The site posed a problem of mixed chemistry. Two tyrosines and a methionine lay in and around a short loop, and beside them the start of a helix presented polar backbone, a lysine and an isoleucine. A binder had to cover the greasy side chains without stranding the polar groups among them. The target was a putative 3-methyladenine DNA glycosylase from Verrucomicrobiota, possibly one domain of it, and the binder was an 88-residue minibinder. No binding experiment stands behind what follows; the structures and outcomes alike are predictions.

Target sequence: MRISSKFFEKGPVAAAKALVGKRMICGECSGIVVETEAYAAENDKAAHTFTKPSAKDFISNHKAGTAYIYLNYGMYWLANVLVKGNEGNGFILIRAIRPDKGIALMMERRGKKKIGDLCSGPGKLTIAFNIGGEDHGKSFTRNPKKFWFEETKEVTTVTSDKRIGISRSKNLLWRFLEKDSKFVSKKKGR

Starting binder: MLTKPTLTRDELRDAMRDAGLGPEVERFLRDRPQDTFTVSQWGRAFTQAAESNALLREILADLDPDADESEVLAHQAAALRRLRAARR

Here is the predicted structure of the unmutated complex.
């Protein structure tokens, strides 16, 4: 069952946690989301909305489930999902995926031979899935053409930890991981 | 020069010009009026330059897409050294 916009209409923390264990589909490629991070539009100094007018404009101009994609260090695309709901606005950063289909194509795009090297980081997975700046503003949910999420029948145990690569609001436990997954970018407690 | 997380405009210009990327850095700077640049801001100068420089494109493709700031800085510094060494 394809995940609808309502999934992203509550709040960024709840949605980021719930997204762990869902399948992301992009063309021939798919995999299970094993790691996410939540960023709140308000009261979160690590979020782009704290420092970037364009992020505030994006929230104003787009609906929940829209891809917010930016170039980190000017070099790597990072894919986020816009959340707009009654528990607040914000973003989910997709941090890592366990690949399940299109693995040979991912290996070609990444130039890697091990499945664990394909999507074990937010920059790695956008290369593997061929997601880039041209996808900014596309919907994961409203008549999606390139990418979407699907429910799975598997029960996923989710743990939380601190977010990675931020200098502010470092104590919030808004990084969510599939427990004991080998496919996360950084294991819990490291 | 790429050993610190913030560079002045002149520092960025000089570093890239010395590596043979003078036209590329001037194109990058023309649209950007600020006097200083962070790693995230000047990373676009490298990405844009790689559109017309095959060696730089190959070097950048070797960087871990999830590298931290210090790894990015070291990799960019090494890229400039390799480009300088390749000049005639």
């Amino acid at each position: 069952m394809r995940i609808s916009s309502k999934f992203f209409e509550k709040g960024p923390v709840a949605a980021a946690k719930a997204l762990v264990g869902k399948r992301m589909i992009c063309g021939e490629c798919s995999g299970i989301v094993v790691e996410t991070e939540a960023y709140a539009a308000e009261n979160d100094k690590a979020a782009h909305t704290f420092t970037k007018p364009s992020a505030k404009d994006f929230i104003s101009n787009h609906k929940a489930g829209t891809a917010y994609i930016y170039l980190n260090y000017g070099m790597y695309w990072l894919a986020n999902v816009l959340v707009k709901g009654n528990e607040g606005n914000g973003f989910i950063l997709i941090r890592a995926i366990r690949p399940d289909k299109g693995i040979a194509l991912m290996m070609e795009r990444r130039g890697k031979k091990k499945i664990g090297d394909l999507c074990s980081g937010p920059g790695k997975l956008t290369i593997a899935f061929n997601i880039g700046g041209e996808d900014h503003g596309k919907s994961f949910t409203r008549n999606p053409k390139k990418f979407w999420f699907e429910e799975t029948k598997e029960v996923t145990t989710v743990t939380s930890d601190k977010r990675i690569g931020i200098s502010r609001s470092k104590n919030l436990l808004w990084r969510f991981l599939e427990k004991d997954s080998k496919f996360v970018s950084k294991k819990k407690g490291r | 020069m790429l050993t610190k997380p913030t560079l002045t405009r002149d520092e960025l210009r000089d570093a890239m010009r010395d590596a043979g990327l003078g036209p590329e850095v001037e194109r990058f700077l023309r649209d950007r009026p600020q006097d200083t640049f962070t790693v995230s801001q000047w990373g676009r100068a490298f990405t844009q330059a790689a559109e017309s420089n095959a060696l730089l494109r190959e070097i950048l493709a070797d960087l871990d897409p999830d590298a931290d700031e210090s790894e990015v800085l070291a990799h960019q510094a090494a890229a400039l050294r390799r480009l300088r060494a390749a000049r005639r």

In the starting model, binder V39, E69 and V72 gathered around target Y73. Binder L60 and L63 rested against target M75, with L63 also reaching Y76, and binder T47 hydrogen-bonded to the backbone of target G74. From the loop between binder helices 4 and 5, P65 nestled among target Y76, G123, K124 and I127. Its neighbour D66 lay against target G121, P122 and G123 and hydrogen-bonded to the backbone of G123 and K124. Each new design was built on, and compared with, the best one so far, the working design.

The first design combined G to F at position 43 with P to I at position 65. Binder G43, in helix 3, had grazed target Y73, G74 and M75, while P65 had sat between target Y76 and the neighbouring helix. For binding to the target, the pair was predicted to be severely detrimental, and it was discarded. The binder could no longer be placed with confidence. The phenylalanine may have lacked room, or the loop may have needed proline's rigidity, but the two effects could not be separated.

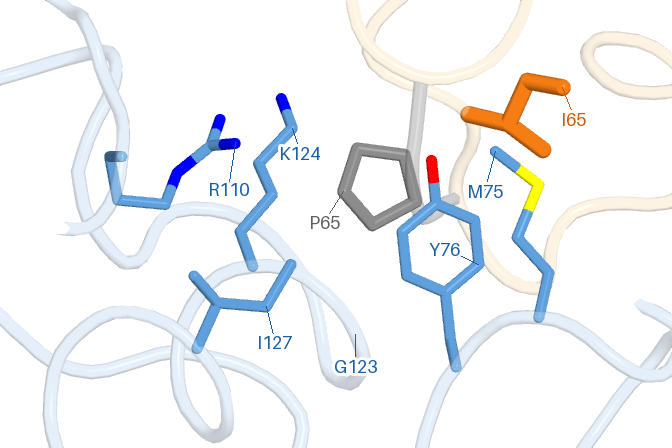
P to I at binder position 65, with the old side chain gray, the new one orange, and target residues including Y76, G123, K124 and I127 blue. Dashes in these pictures mark polar contacts in a single prediction; only those that persist from model to model count as bonds in the text.

Next came E to F at position 69, at the start of helix 5, where the glutamate had leaned on target Y73. This variant gave a predicted loss of affinity and was set aside. The phenylalanine still lay against Y73 and made a backbone hydrogen bond to it, so the contacts did not explain the loss. Possibly a partly exposed helix end suited a polar side chain better than a large aromatic ring.

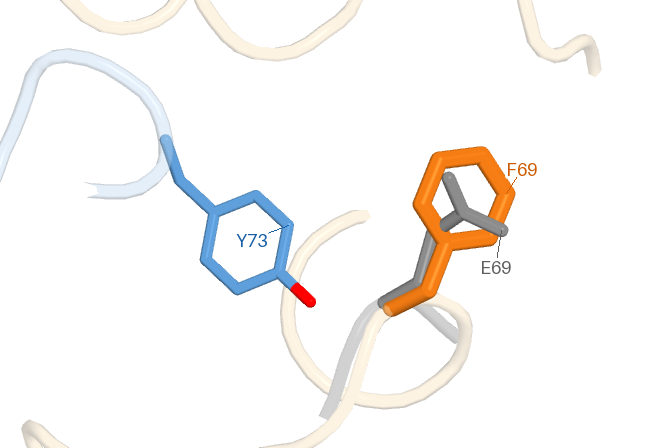
E to F at binder position 69, beside target Y73.

Another design paired D to Y at position 64 with E to P at position 69. Binder D64, in the loop, had only brushed target Y76 and K124, and E69 had rested on target Y73. Together the substitutions were predicted to disfavor complex formation strongly, and neither was kept. No reliable bound arrangement emerged. Tyrosine removed a negative charge near a target lysine, and proline restricted the backbone and took away an amide hydrogen; either could have been responsible.

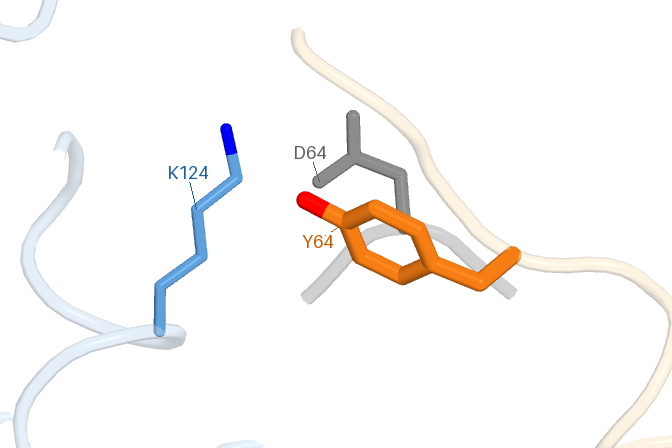
D to Y at binder position 64, laid onto the earlier design's pose near target K124.

L to F at position 12 was then tried with V to M at position 72. Binder L12, in helix 1, had made no lasting contact with the target, whereas V72, in helix 5, had packed against target Y73. With both on the binder, affinity was expected to rise, and this became the working design. F12 stayed out of the interface, but M72 reached both target Y73 and Y76. Meanwhile binder T47 lost its hydrogen bond to target G74, and binder L63 came away from target M75 and Y76. Methionine's long, flexible, sulfur-bearing side chain sits well against aromatic rings, making it a plausible source of the gain, although F12 might have contributed through the fold.

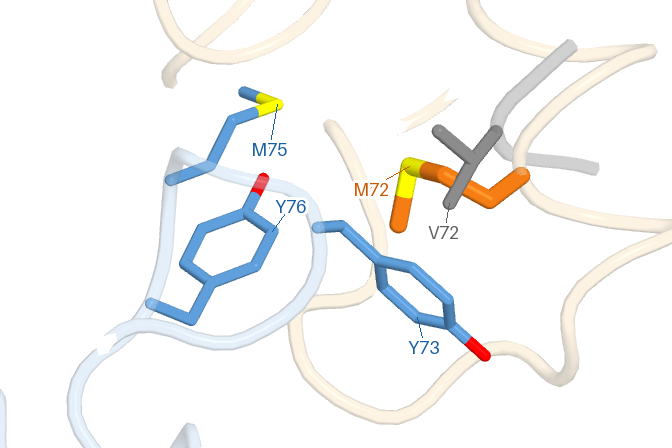
V to M at binder position 72, with target Y73, M75 and Y76.

On that background came Q to M at position 76, one turn further along helix 5, where the glutamine had just reached target M75. The substitution was computed to be beneficial for binding and joined the working design. The new methionine made only glancing contact with target Y73 and M75, hardly enough to explain the result. Trading a polar amide for a nonpolar side chain may have made the rim of this hydrophobic patch easier to bury.

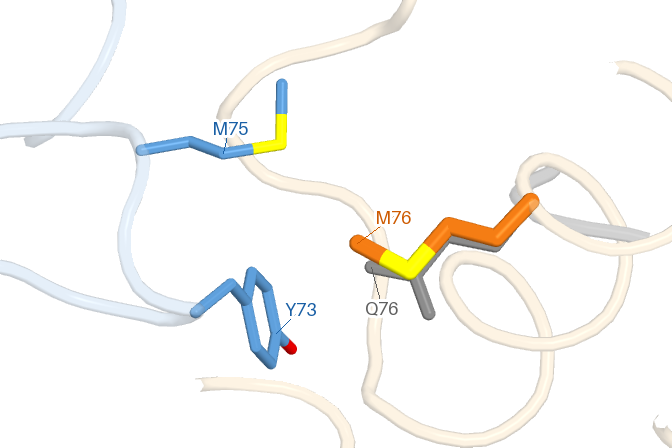
Q to M at binder position 76, near target Y73 and M75.

The following design changed D to I at position 68, a loop residue that had skimmed target Y73. Predicted affinity was roughly at parity, so the working design stood. The isoleucine touched Y73 just as lightly, suggesting that neither charge nor hydrophobicity counted for much at this edge.

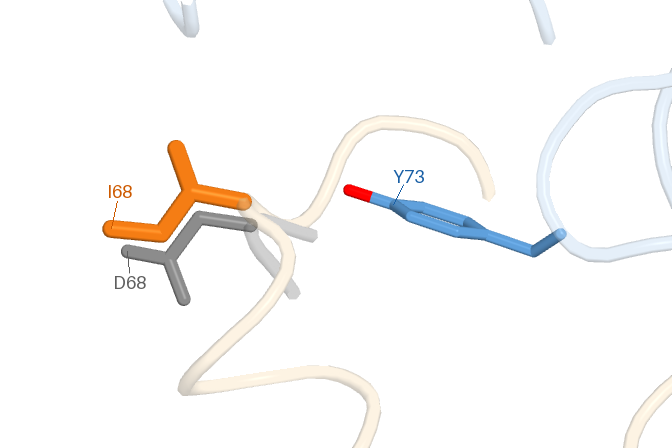
D to I at binder position 68, near target Y73.

In helix 3, T to D at position 47 replaced a threonine that by now lay only loosely against target G74 and M75. The models indicated that this heavily disfavored complex formation, and the threonine stayed. They gave no dependable placement of the binder. A carboxylate would probably have been costly to strip of water beside a methionine and the loop's backbone carbonyls, even at a position that had been making little contact.

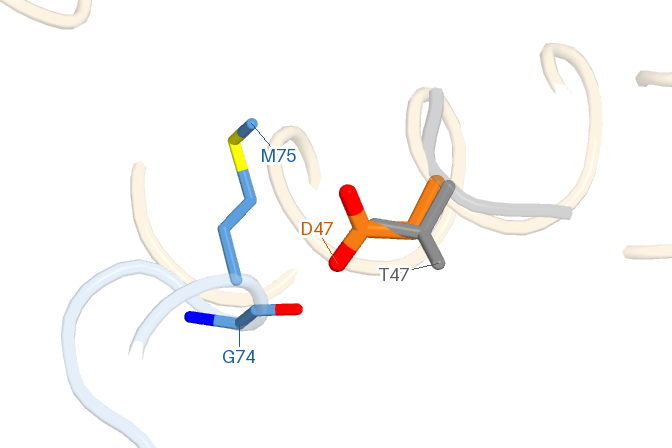
T to D at binder position 47, superposed on the earlier design's pose beside target G74 and M75.

Near the far end of helix 5, R to A at position 84 removed an arginine that had no consistent target partner. With the binder carrying alanine, affinity was expected to hold about steady, and the substitution was not adopted. The alanine also stayed clear of the target, which probably accounted for the indifference. Elsewhere, binder S40 stopped packing against target Y73, at no evident cost.

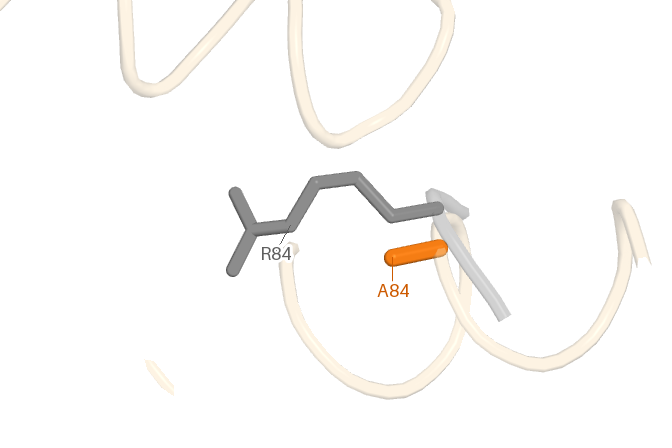
R to A at binder position 84, with no target residue near enough to be drawn.

G to E at position 43 revisited the helix 3 glycine that lightly touched target Y73, G74 and M75. For binding, the substitution was predicted to be highly detrimental, and it was rejected. The complex could not be modelled with confidence. Here the substitution stood alone, so the position itself was implicated. Both glutamate and the earlier phenylalanine added bulk, which suggested that the helix passed too close to the target loop for a large side chain, though burying a charge may have added to the penalty.

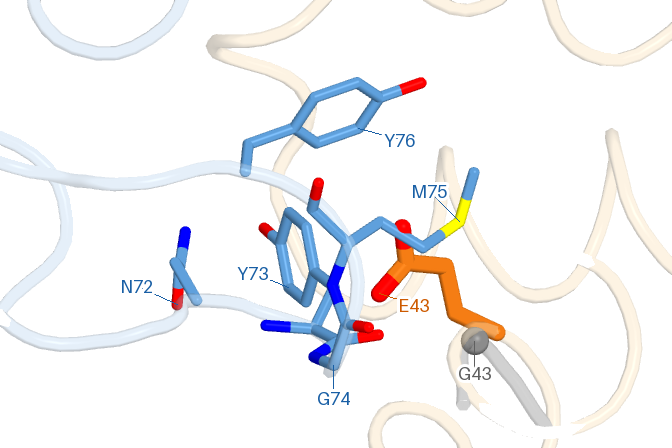
G to E at binder position 43, laid onto the earlier design's pose alongside target N72 through Y76.

Then came D to E at position 31, in a binder loop that had not engaged the target. The variant showed approximate parity in predicted affinity and was not carried forward. Glutamate found no partner either, and keeping the charge while adding one methylene presumably changed little.

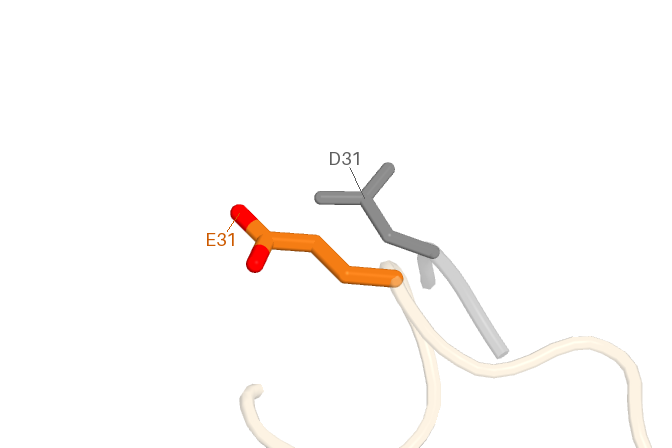
D to E at binder position 31, with no target residue close enough to show.

A further design joined D to E at position 18 with D to I at position 68. Binder D18, in helix 1, had been outside the interface, and D68 had been at the fringe of target Y73. By prediction, the pair left complex formation essentially unaffected, and the working design was unchanged. E18 made no regular target contact and I68 again only grazed Y73, in keeping with its behaviour alone.

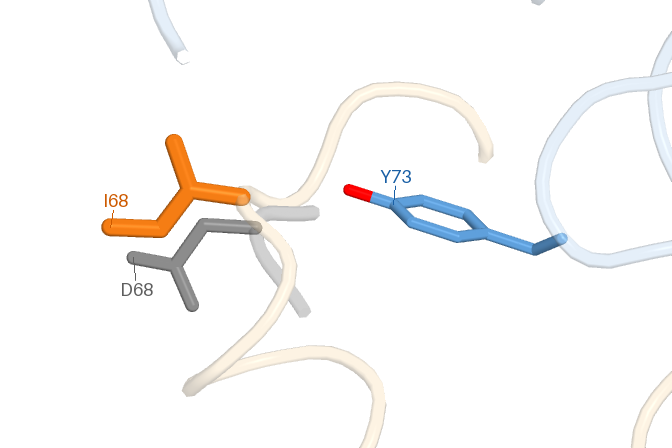
D to I at binder position 68 in the design also carrying E18, with target Y73.

D to I at position 68 was also combined with W to R at position 42. The aspartate had brushed target Y73, while the tryptophan, although in helix 3, had no persistent contact with the target. With these two substitutions, affinity was expected to stay about level, and neither was retained. R42 did not engage the target, and I68 made faint contact with target Y73 and I164. Tolerance of so drastic a swap next to binder G43 suggested that the direction a helical residue faced mattered more than its nearness in sequence.

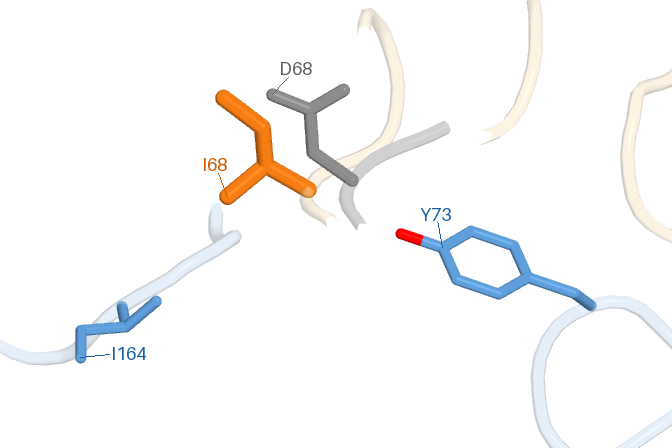
D to I at binder position 68 in the design also carrying R42, with target Y73 and I164.

V to N at position 39 altered a helix 3 valine that had pressed against target Y73. This was modelled as detrimental to binding, so the valine remained. The asparagine scarcely reached the tyrosine, and renewed packing of binder M72 against target Y76 did not compensate. The valine's methyl groups had probably given the ring a nonpolar surface that an amide could not supply.

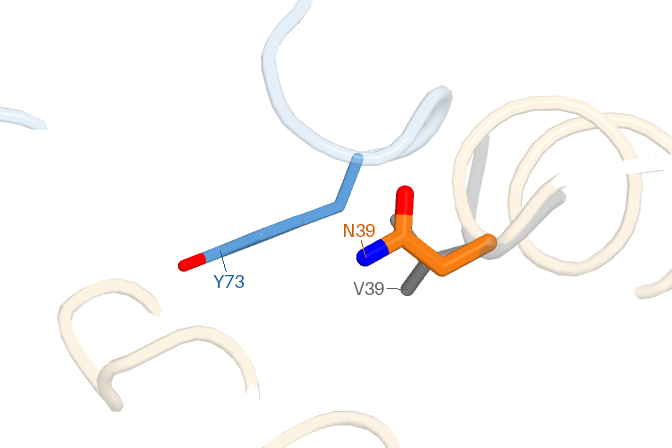
V to N at binder position 39, beside target Y73.

In the interface loop, A to V at position 67 enlarged a residue that had made a backbone hydrogen bond to target Y73. The result was a large predicted loss of affinity, and the alanine was kept. That hydrogen bond survived, but the binder shifted on the target. Binder L60 left target M75, binder P65 left target G123, and binder D64 lost the salt bridge it had by then formed with target K124. In exchange, binder T47 regained its hydrogen bond to the target G74 backbone, L60 made a backbone hydrogen bond to target Y76, and binder D62 formed a salt bridge with target K112. The branched valine may not have fitted the original arrangement, forcing one whose new polar contacts were worth less than those surrendered.

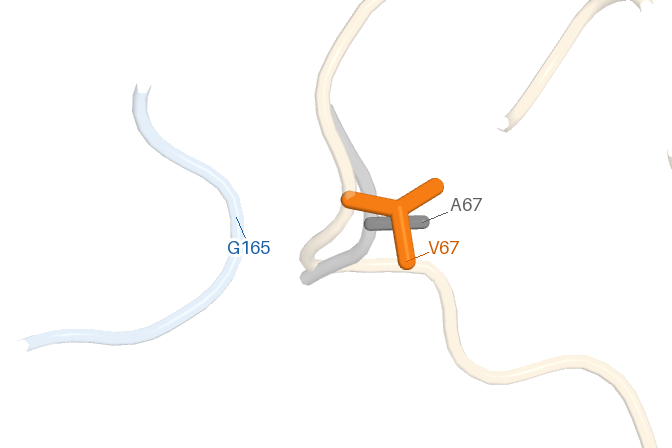
A to V at binder position 67, with the old binder laid onto the new pose and target G165 drawn.

E to N at position 69 replaced a glutamate that now made a backbone hydrogen bond to target Y73. In the models this left complex formation much as it was, and the glutamate stayed. Asparagine preserved the bond, and binder D68 gained a backbone hydrogen bond to the same tyrosine. Set beside phenylalanine and the less interpretable proline, this suggested that the position suited a polar residue but did not need a charge.

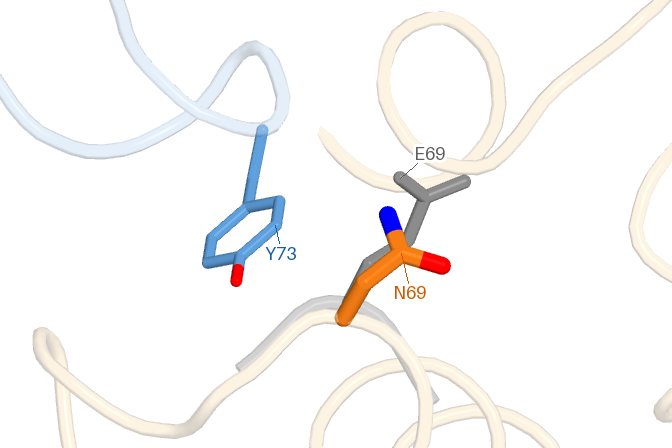
E to N at binder position 69, beside target Y73.

The best design overall therefore carried L to F at position 12, V to M at position 72 and Q to M at position 76. It was predicted to bind far better than the starting binder, and its interface was modelled with confidence.

Final binder: MLTKPTLTRDEFRDAMRDAGLGPEVERFLRDRPQDTFTVSQWGRAFTQAAESNALLREILADLDPDADESEMLAHMAAALRRLRAARR

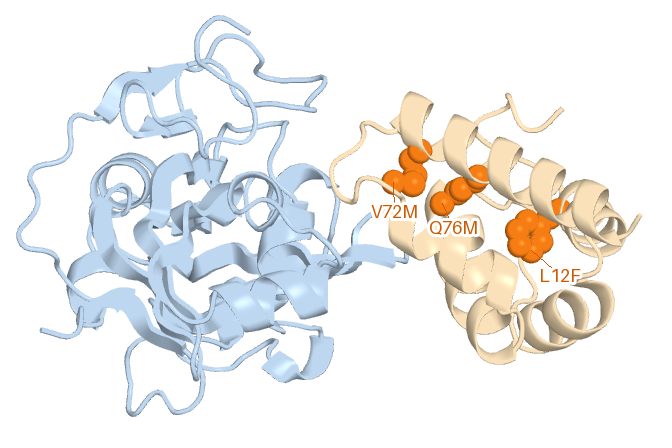
The whole final complex, with the target pale blue, the binder pale orange and the side chains that differ from the start as orange spheres.

The predictions favored a binder that surrounded target Y73 with nonpolar side chains and backbone hydrogen bonds. Binder V39 and M72, joined by S40, supplied the packing, while A67 and E69 supplied the bonds. Binder R44 lay against target G74, and binder L60 covered target M75. Methionine was preferred to glutamine at binder position 76, whereas the benefit of M72 was never separated from that of F12. At the target helix, the favored design kept binder P65 tucked against target Y76, G123, K124 and I127, binder D66 bonded to the backbone of G123 and K124, and binder D64 paired with K124, although none of those three was substituted alone.

The predictions also favored small residues at two binder positions, glycine at 43 and alanine at 67. They argued against added bulk at either, a carboxylate at 47, a polar amide at 39 and an aromatic ring at 69, where glutamate or asparagine served about equally. The substitutions tried at binder positions 18, 31, 42, 68 and 84, all outside the interface or at its margin, made little predicted difference.